The surface this nanobody covers is a largely acidic patch of helices and adjoining loops on a barstar family protein from Quatrionicoccus australiensis. All structures described here are modeled, and every statement about binding is a prediction drawn from those models rather than a measurement.

Target sequence: MPQHAPKKSLASGLFHFLPVDRPGIEKIARQHGSRLLAVDLGHAGSRELVLHTLGQALAFPDWYGANFDALHDCLADEEWRGKCGSIVLISGLTTLRKTDPDAYTTLLEVLSSAAHIADAKHPLWLLLDAPAPGASPLPVA

Starting nanobody (VHH): EVQLVESGGGLVQAGESLRLSCAASGSISGFFSTGWYRQPPGKQREGVAAIYRSDETSYAESVKGRFAISKANAKNTVYLQMNSLRPEDTAVYYCKVTDPYALYWGQGTQVTVSS

Structure prediction before any mutation:
Amino acid sequence: MPQHAPKKSLASGLFHFLPVDRPGIEKIARQHGSRLLAVDLGHAGSRELVLHTLGQALAFPDWYGANFDALHDCLADEEWRGKCGSIVLISGLTTLRKTDPDAYTTLLEVLSSAAHIADAKHPLWLLLDAPAPGASPLPVA
Amino acid sequence: EVQLVESGGGLVQAGESLRLSCAASGSISGFFSTGWYRQPPGKQREGVAAIYRSDETSYAESVKGRFAISKANAKNTVYLQMNSLRPEDTAVYYCKVTDPYALYWGQGTQVTVSS
């Protein structure tokens, strides 16, 4: 049994995870029936690239305005999160942090706020592959 | 808690215009987004238009060029000007707002466009 298994109950939030956590995250997604999405932002060094990549990877609807408020609105939408919620693995934010730190800060605020809004019936688990402001360590059961 | 009240719906003929209003019980200046959605008879609710804190707007392709969203912060009201209405615009129209704490929906207002 891995020492860092993720918490079995799915609670909305912005967290960071370790490589050892990935098998447990996948298991929890299957057990809860939650949608598991992954997006790699390692190529995205600008506000525009991050917002475009997220819209594509997360399959936002065609009225997605590709700005930070639109990102927040889509993540906050329980219809998008689905009946059993969504788990989103986000990697590669170091690039944005280095090249556009204001956009990095805004992105984290949006992710944190959207996860805070998510209710227990349609949870949103936003998981970063590295520590970041506002991202707590993934809870361990 | 924010309450939203839509008004301005009704029965009109194709080609006519309507202006919908959504009055909020509190300040709208802090909302991340304010938008209009519609639910046609027997179909899923779909996005129509949104206006963001930056005053950027976005529109569904089916209404682009015919509908215009705006807000009046001093009146805590969001508007949807609907021109050149078509029978397929028939729907219940809902106001939605999103702030840092929650997402809020209005009760809806019926728009019916007859040929």

Numbering runs sequentially along each chain, not by an antibody scheme. Initially, binder S33, K96 and T98 converge on target D73, while binder Y52, R53 and E56 in CDR2 cover target N67, D69 and A70. Each step makes substitutions in the reference, the best binder so far, which changes only when a variant improves on it.

Step 1 tests K96→H + Y101→F in CDR3, and predicted binding is greatly diminished. Binder K96 forms a salt bridge with target D73, whereas binder Y101 only grazes target I117. The variant cannot be placed reliably on the target. Trading a positive charge for a mostly neutral histidine is a plausible cause, although neither substitution is tested alone.

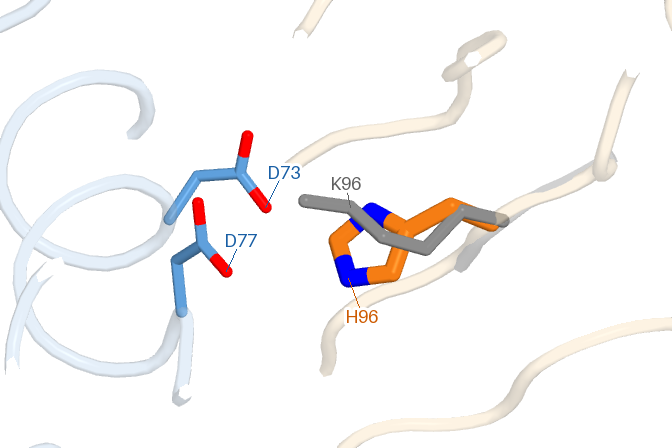
Binder K96→H with target D73 and D77, showing the old side chain in gray, the new one in orange and target residues in blue. Each close-up shows one of several predicted models, with close polar atoms joined by dashes; the description keeps to bonds found in a majority of the models.

In step 2, the computed change in binding for P100→R is an increase, and this variant becomes the reference. Proline and arginine alike hydrogen-bond to target S113 through the CDR3 backbone, so the contacts do not explain the gain. Added positive charge may suit the acidic surface.

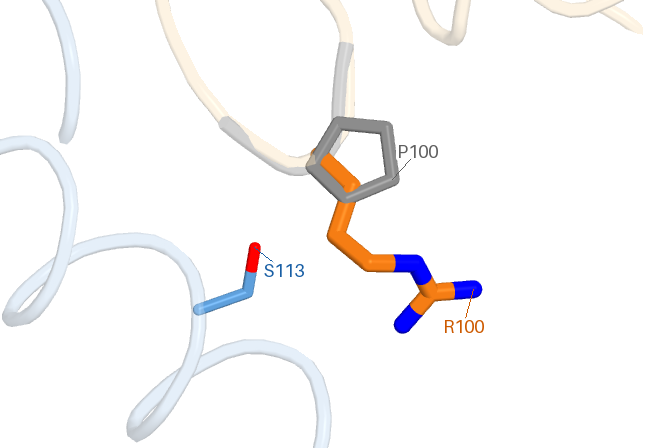
Binder P100→R with target S113.

In step 3, the substitution set F32→Y + T98→V is predicted to underperform the reference. In CDR1, F32 rests against target D69 and H72, while tyrosine keeps only H72. Valine resembles threonine in shape but lacks its hydroxyl, and the hydrogen bond to target D73 gives way to glancing contacts. Either loss could contribute.

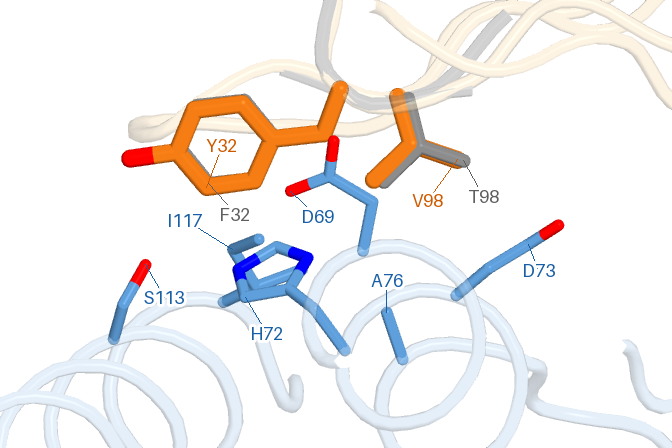
Binder F32→Y + T98→V with target residues including D69, H72 and D73.

Step 4 introduces R53→Y + E56→A, and modeled binding is much weakened. These substitutions remove the side chains that make a salt bridge to target D69 and a hydrogen bond to target N67, respectively, and no dependable binding geometry emerges. The polar CDR2 pair appears important, but their separate contributions are unresolved.

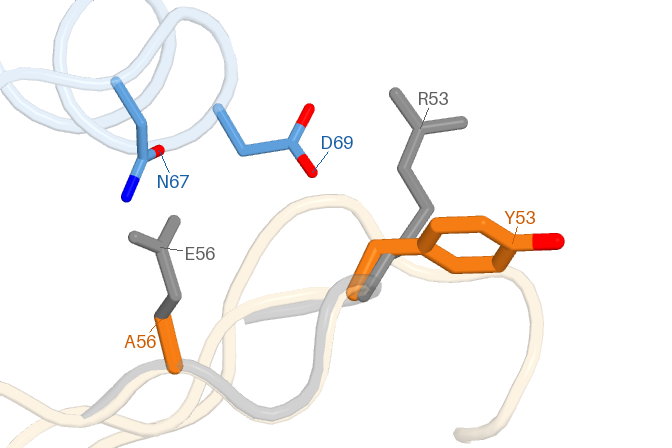
Binder R53→Y + E56→A, overlaid on the earlier pose, with target N67 and D69.

For Y52→L in step 5, the predicted change in binding is a large decrease. The tyrosine lies against target N67, D69 and A70; with leucine, the binder's placement becomes uncertain. A flat aromatic ring may cover this polar stretch in a way that a branched aliphatic side chain cannot.

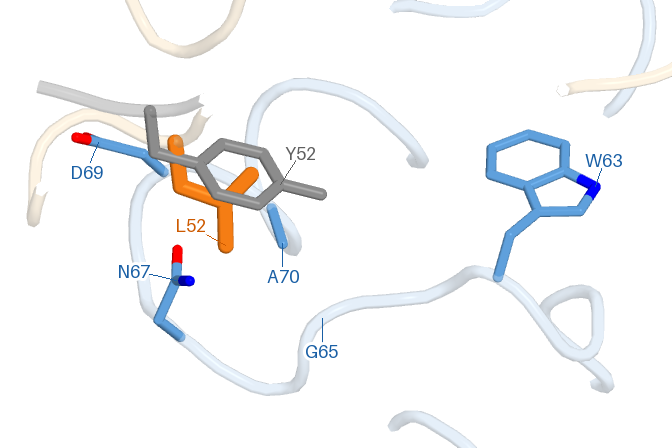
Binder Y52→L, overlaid on the earlier pose, with target W63, G65, N67, D69 and A70.

In step 6, T98→I is expected to fall far short of the reference. Isoleucine cannot reproduce the threonine hydrogen bond to target D73, and the complex is not modeled with confidence. Together with step 3, this suggests that a purely nonpolar side chain is a poor neighbor for that carboxylate.

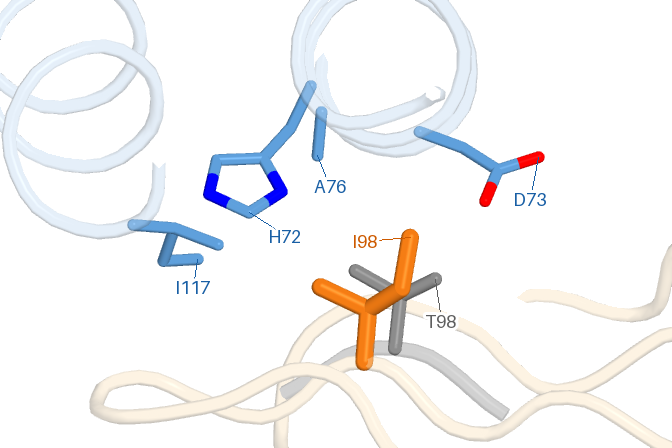
Binder T98→I with target H72, D73, A76 and I117.

Step 7 makes L103→G in CDR3, and computed binding is sharply reduced. Leucine sits against target A76, whereas glycine holds no lasting contact with the target. Lost nonpolar packing is the simplest explanation, though a more flexible backbone could add to the cost.

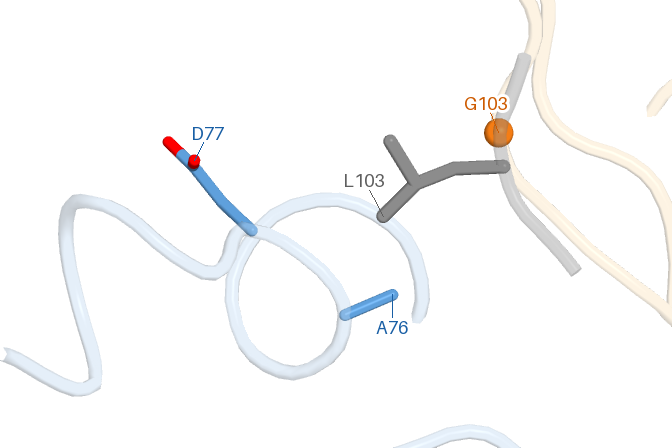
Binder L103→G with target A76 and D77.

For S33→L + D99→W in step 8, the modeled change in binding is a steep decrease. Binder S33 fits against target D73 and hydrogen-bonds to it, while binder D99 merely brushes target H72 and I117. The variant has no trustworthy placement. The missing hydroxyl, or the added bulk at either position, could be responsible.

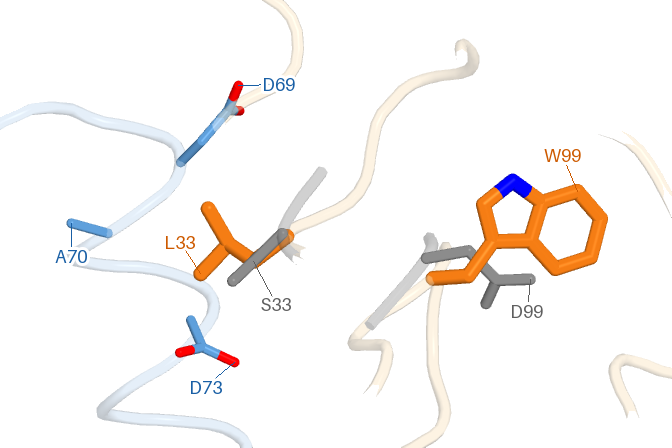
Binder S33→L + D99→W, overlaid on the earlier pose, with target D69, A70 and D73.

In step 9, the set R53→K + K96→N is predicted to trail the reference by a wide margin. The original residues form salt bridges with target D69 and D73, respectively, and their replacements yield no reliable complex. Lysine keeps the charge at binder position 53 but has less reach, and asparagine removes the charge at 96. The result fits a role for binder K96, as in step 1, without isolating it.

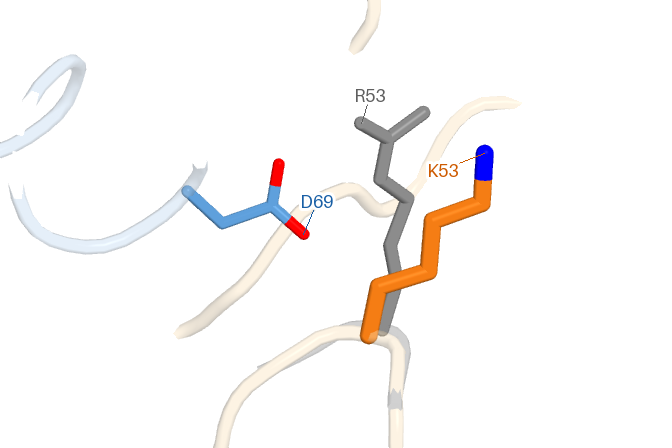
Binder R53→K, overlaid on the earlier pose, with target D69.

Step 10 tests R100→G, and predicted binding is strongly diminished. The backbone hydrogen bond to target S113 survives, but binder T98 loses its hydrogen bond to target D73. Glycine may leave CDR3 looser than either proline or arginine does, disturbing a nearby contact.

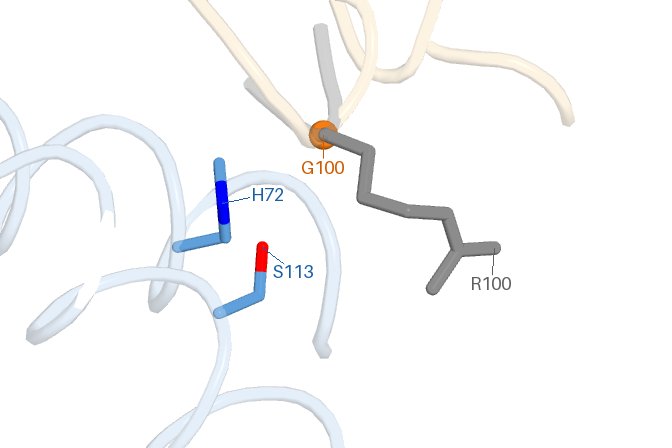
Binder R100→G with target H72 and S113.

For T98→R + L103→I in step 11, the computed change in binding is an increase, and both substitutions join R100 in the reference. Where threonine offers a hydrogen bond to target D73, arginine forms salt bridges with target D69 and D73, hydrogen-bonds to the D69 backbone and leans on target H72. At binder position 103, packing shifts from target A76 to I117.

The framework also engages: binder Q44 packs against and hydrogen-bonds to target E79, and binder R45 pairs with target D77. Meanwhile, binder F32 leaves target D69 and H72, and binder R100 loses its bond to target S113. A long cationic side chain plausibly suits the clustered aspartates, but the gain belongs to the two substitutions jointly.

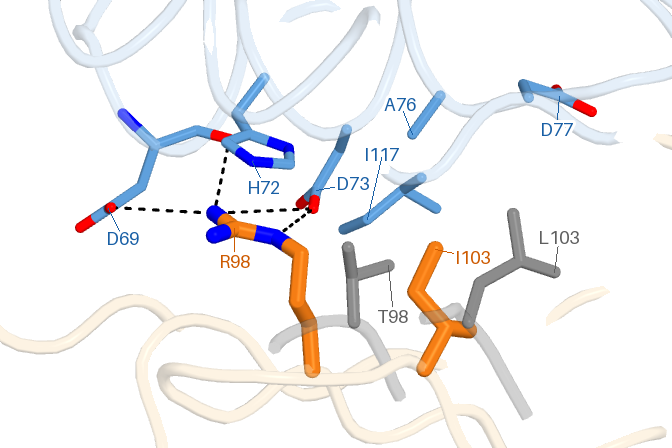
Binder T98→R + L103→I with target D69, H72, D73, A76, D77 and I117.

In step 12, S33→V is predicted to underperform the reference. Valine touches target D73 but cannot supply the serine hydrogen bond. Binder Y52 and R98 gain packing against target G65 and D73, respectively, while the framework contacts to target E79 and D77 disappear. As in step 8, a small hydroxyl-bearing residue seems better suited here than a nonpolar one.

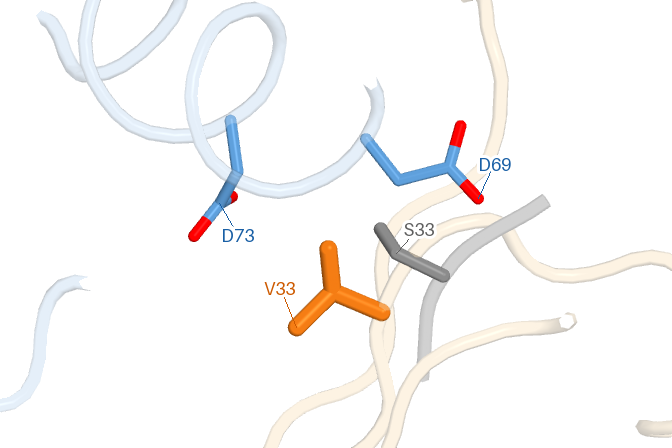
Binder S33→V with target D69 and D73.

Step 13 introduces S29→A in CDR1; modeled binding is enhanced, and the substitution is carried forward. Neither serine nor alanine contacts the target consistently. New packing appears in CDR3 instead, between binder R98 and target I117 and between binder Y101 and target S113 and H116. The effect is presumably indirect, and the contacts do not reveal how it arises.

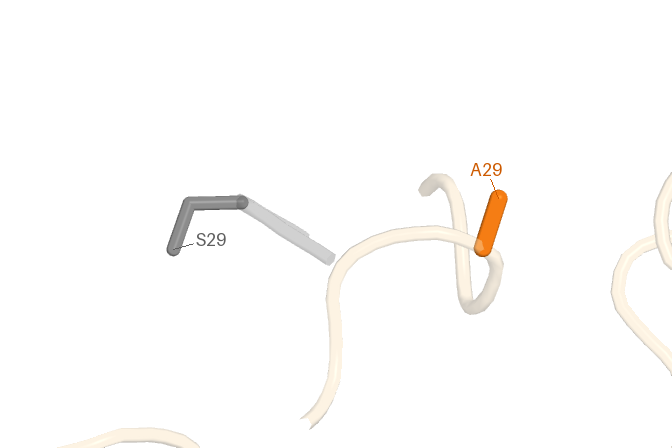
Binder S29→A, with the old binder overlaid on the new pose and no target residue near enough to draw.

For R98→K in step 14, the predicted change in binding is a large decrease. Lysine retains the salt bridge to target D73 and the contacts with target H72, but lacks arginine's hydrogen bond to the target D69 backbone and its packing against target I117. Binder Y101 also leaves target S113 and H116, although binder F32 returns to target H72. Charge alone appears insufficient; the broad guanidinium group probably reaches partners that a lysine amine cannot.

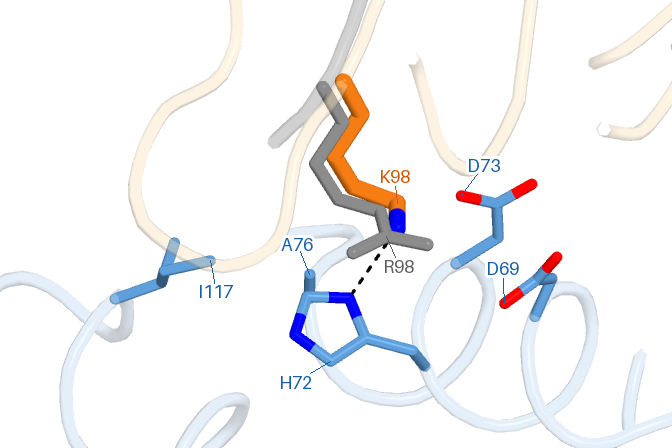
Binder R98→K with target D69, H72, D73, A76 and I117.

In step 15, the set Y59→M + R98→G is computed to stand far below the reference. Binder position 59 only skims target D62 and W63 with either side chain, while glycine keeps none of the arginine contacts. Binder R45 loses a salt bridge to target E78, and binder Y101 again loses its packing. Earlier contacts of binder F32, R100 and I103's position with target D69, S113 and A76 return without compensating. Step 14 makes the missing arginine the likelier cause, though the methionine may contribute.

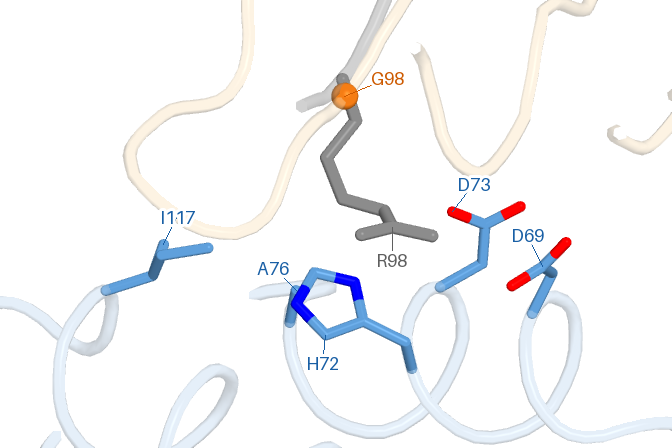
Binder R98→G with target D69, H72, D73, A76 and I117.

Step 16 makes Y59→L in CDR2, and predicted binding is diminished. Leucine, like tyrosine, has only marginal contact with target D62 and W63, so the interface offers no clear explanation. The ring may help support the binder's own structure.

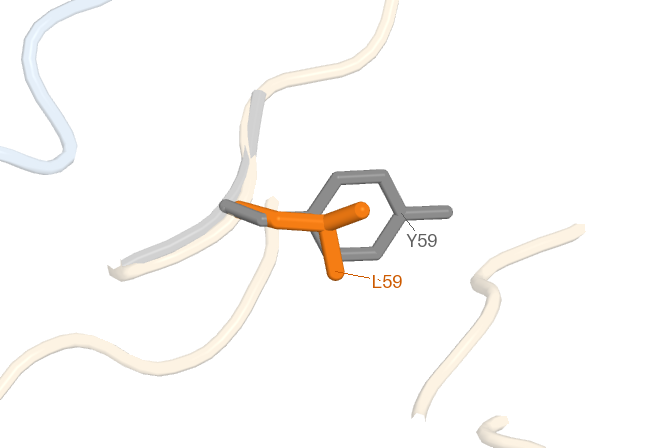
Binder Y59→L, with no target residue near enough to draw.

In step 17, Y52→L is applied to the current reference, and the modeled change in binding is again a large decrease. The ring that covers target N67, D69 and A70 is removed, and the binder cannot be positioned with confidence. The substitutions adopted since step 5 apparently do not relieve the dependence on this tyrosine.

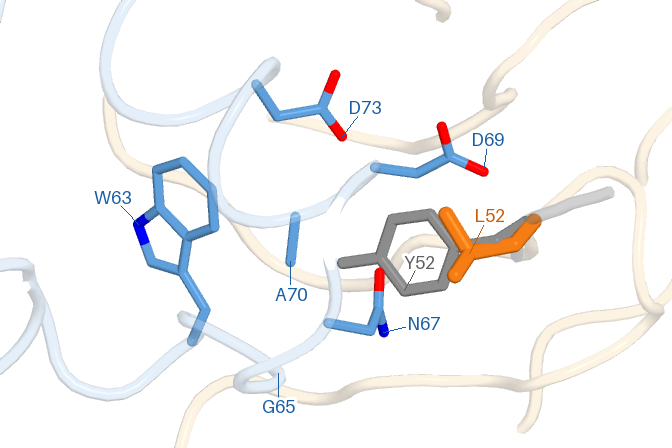
Binder Y52→L, overlaid on the earlier pose, with target residues including N67, D69, A70 and D73.

The best design overall is that of step 13, carrying S29→A + T98→R + P100→R + L103→I. It is predicted to bind far better than the starting nanobody, and its interface is modeled with confidence.

Final sequence: EVQLVESGGGLVQAGESLRLSCAASGSIAGFFSTGWYRQPPGKQREGVAAIYRSDETSYAESVKGRFAISKANAKNTVYLQMNSLRPEDTAVYYCKVRDRYAIYWGQGTQVTVSS

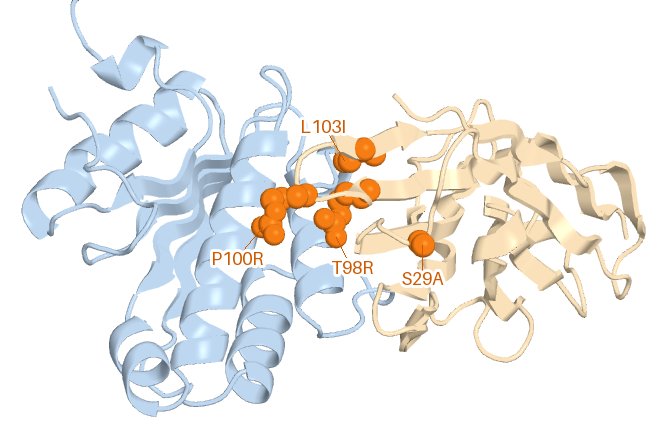
The whole final complex, with the target in pale blue, the binder in pale orange and the side chains that differ from the start as orange spheres.

The predictions favor a binder that meets target D69 and D73 with positive charge and hydrogen-bond donors. Binder position 98 does best with arginine, which links target D73, the D69 backbone, H72 and I117. Serine is favored at binder position 33 beside target D73, and tyrosine at 52 over target N67, D69 and A70. Binder R53, E56 and K96 appear worth keeping, although they are changed only in combinations and K96 is not among the final contacts.

Around this center, the models place binder Y101 against target S113 and H116, a nonpolar side chain at binder position 103 against target I117, binder Y37 and S58 at target W63, and framework Q44 and R45 along acidic target D77, E78 and E79. They also favor binder A29, Y59 and R100, for reasons that direct contacts leave open. They disfavor glycine at binder positions 98, 100 and 103, nonpolar replacements for the side chains that hydrogen-bond to target D73, leucine in place of binder Y52 or Y59, and lysine as a stand-in for binder R98.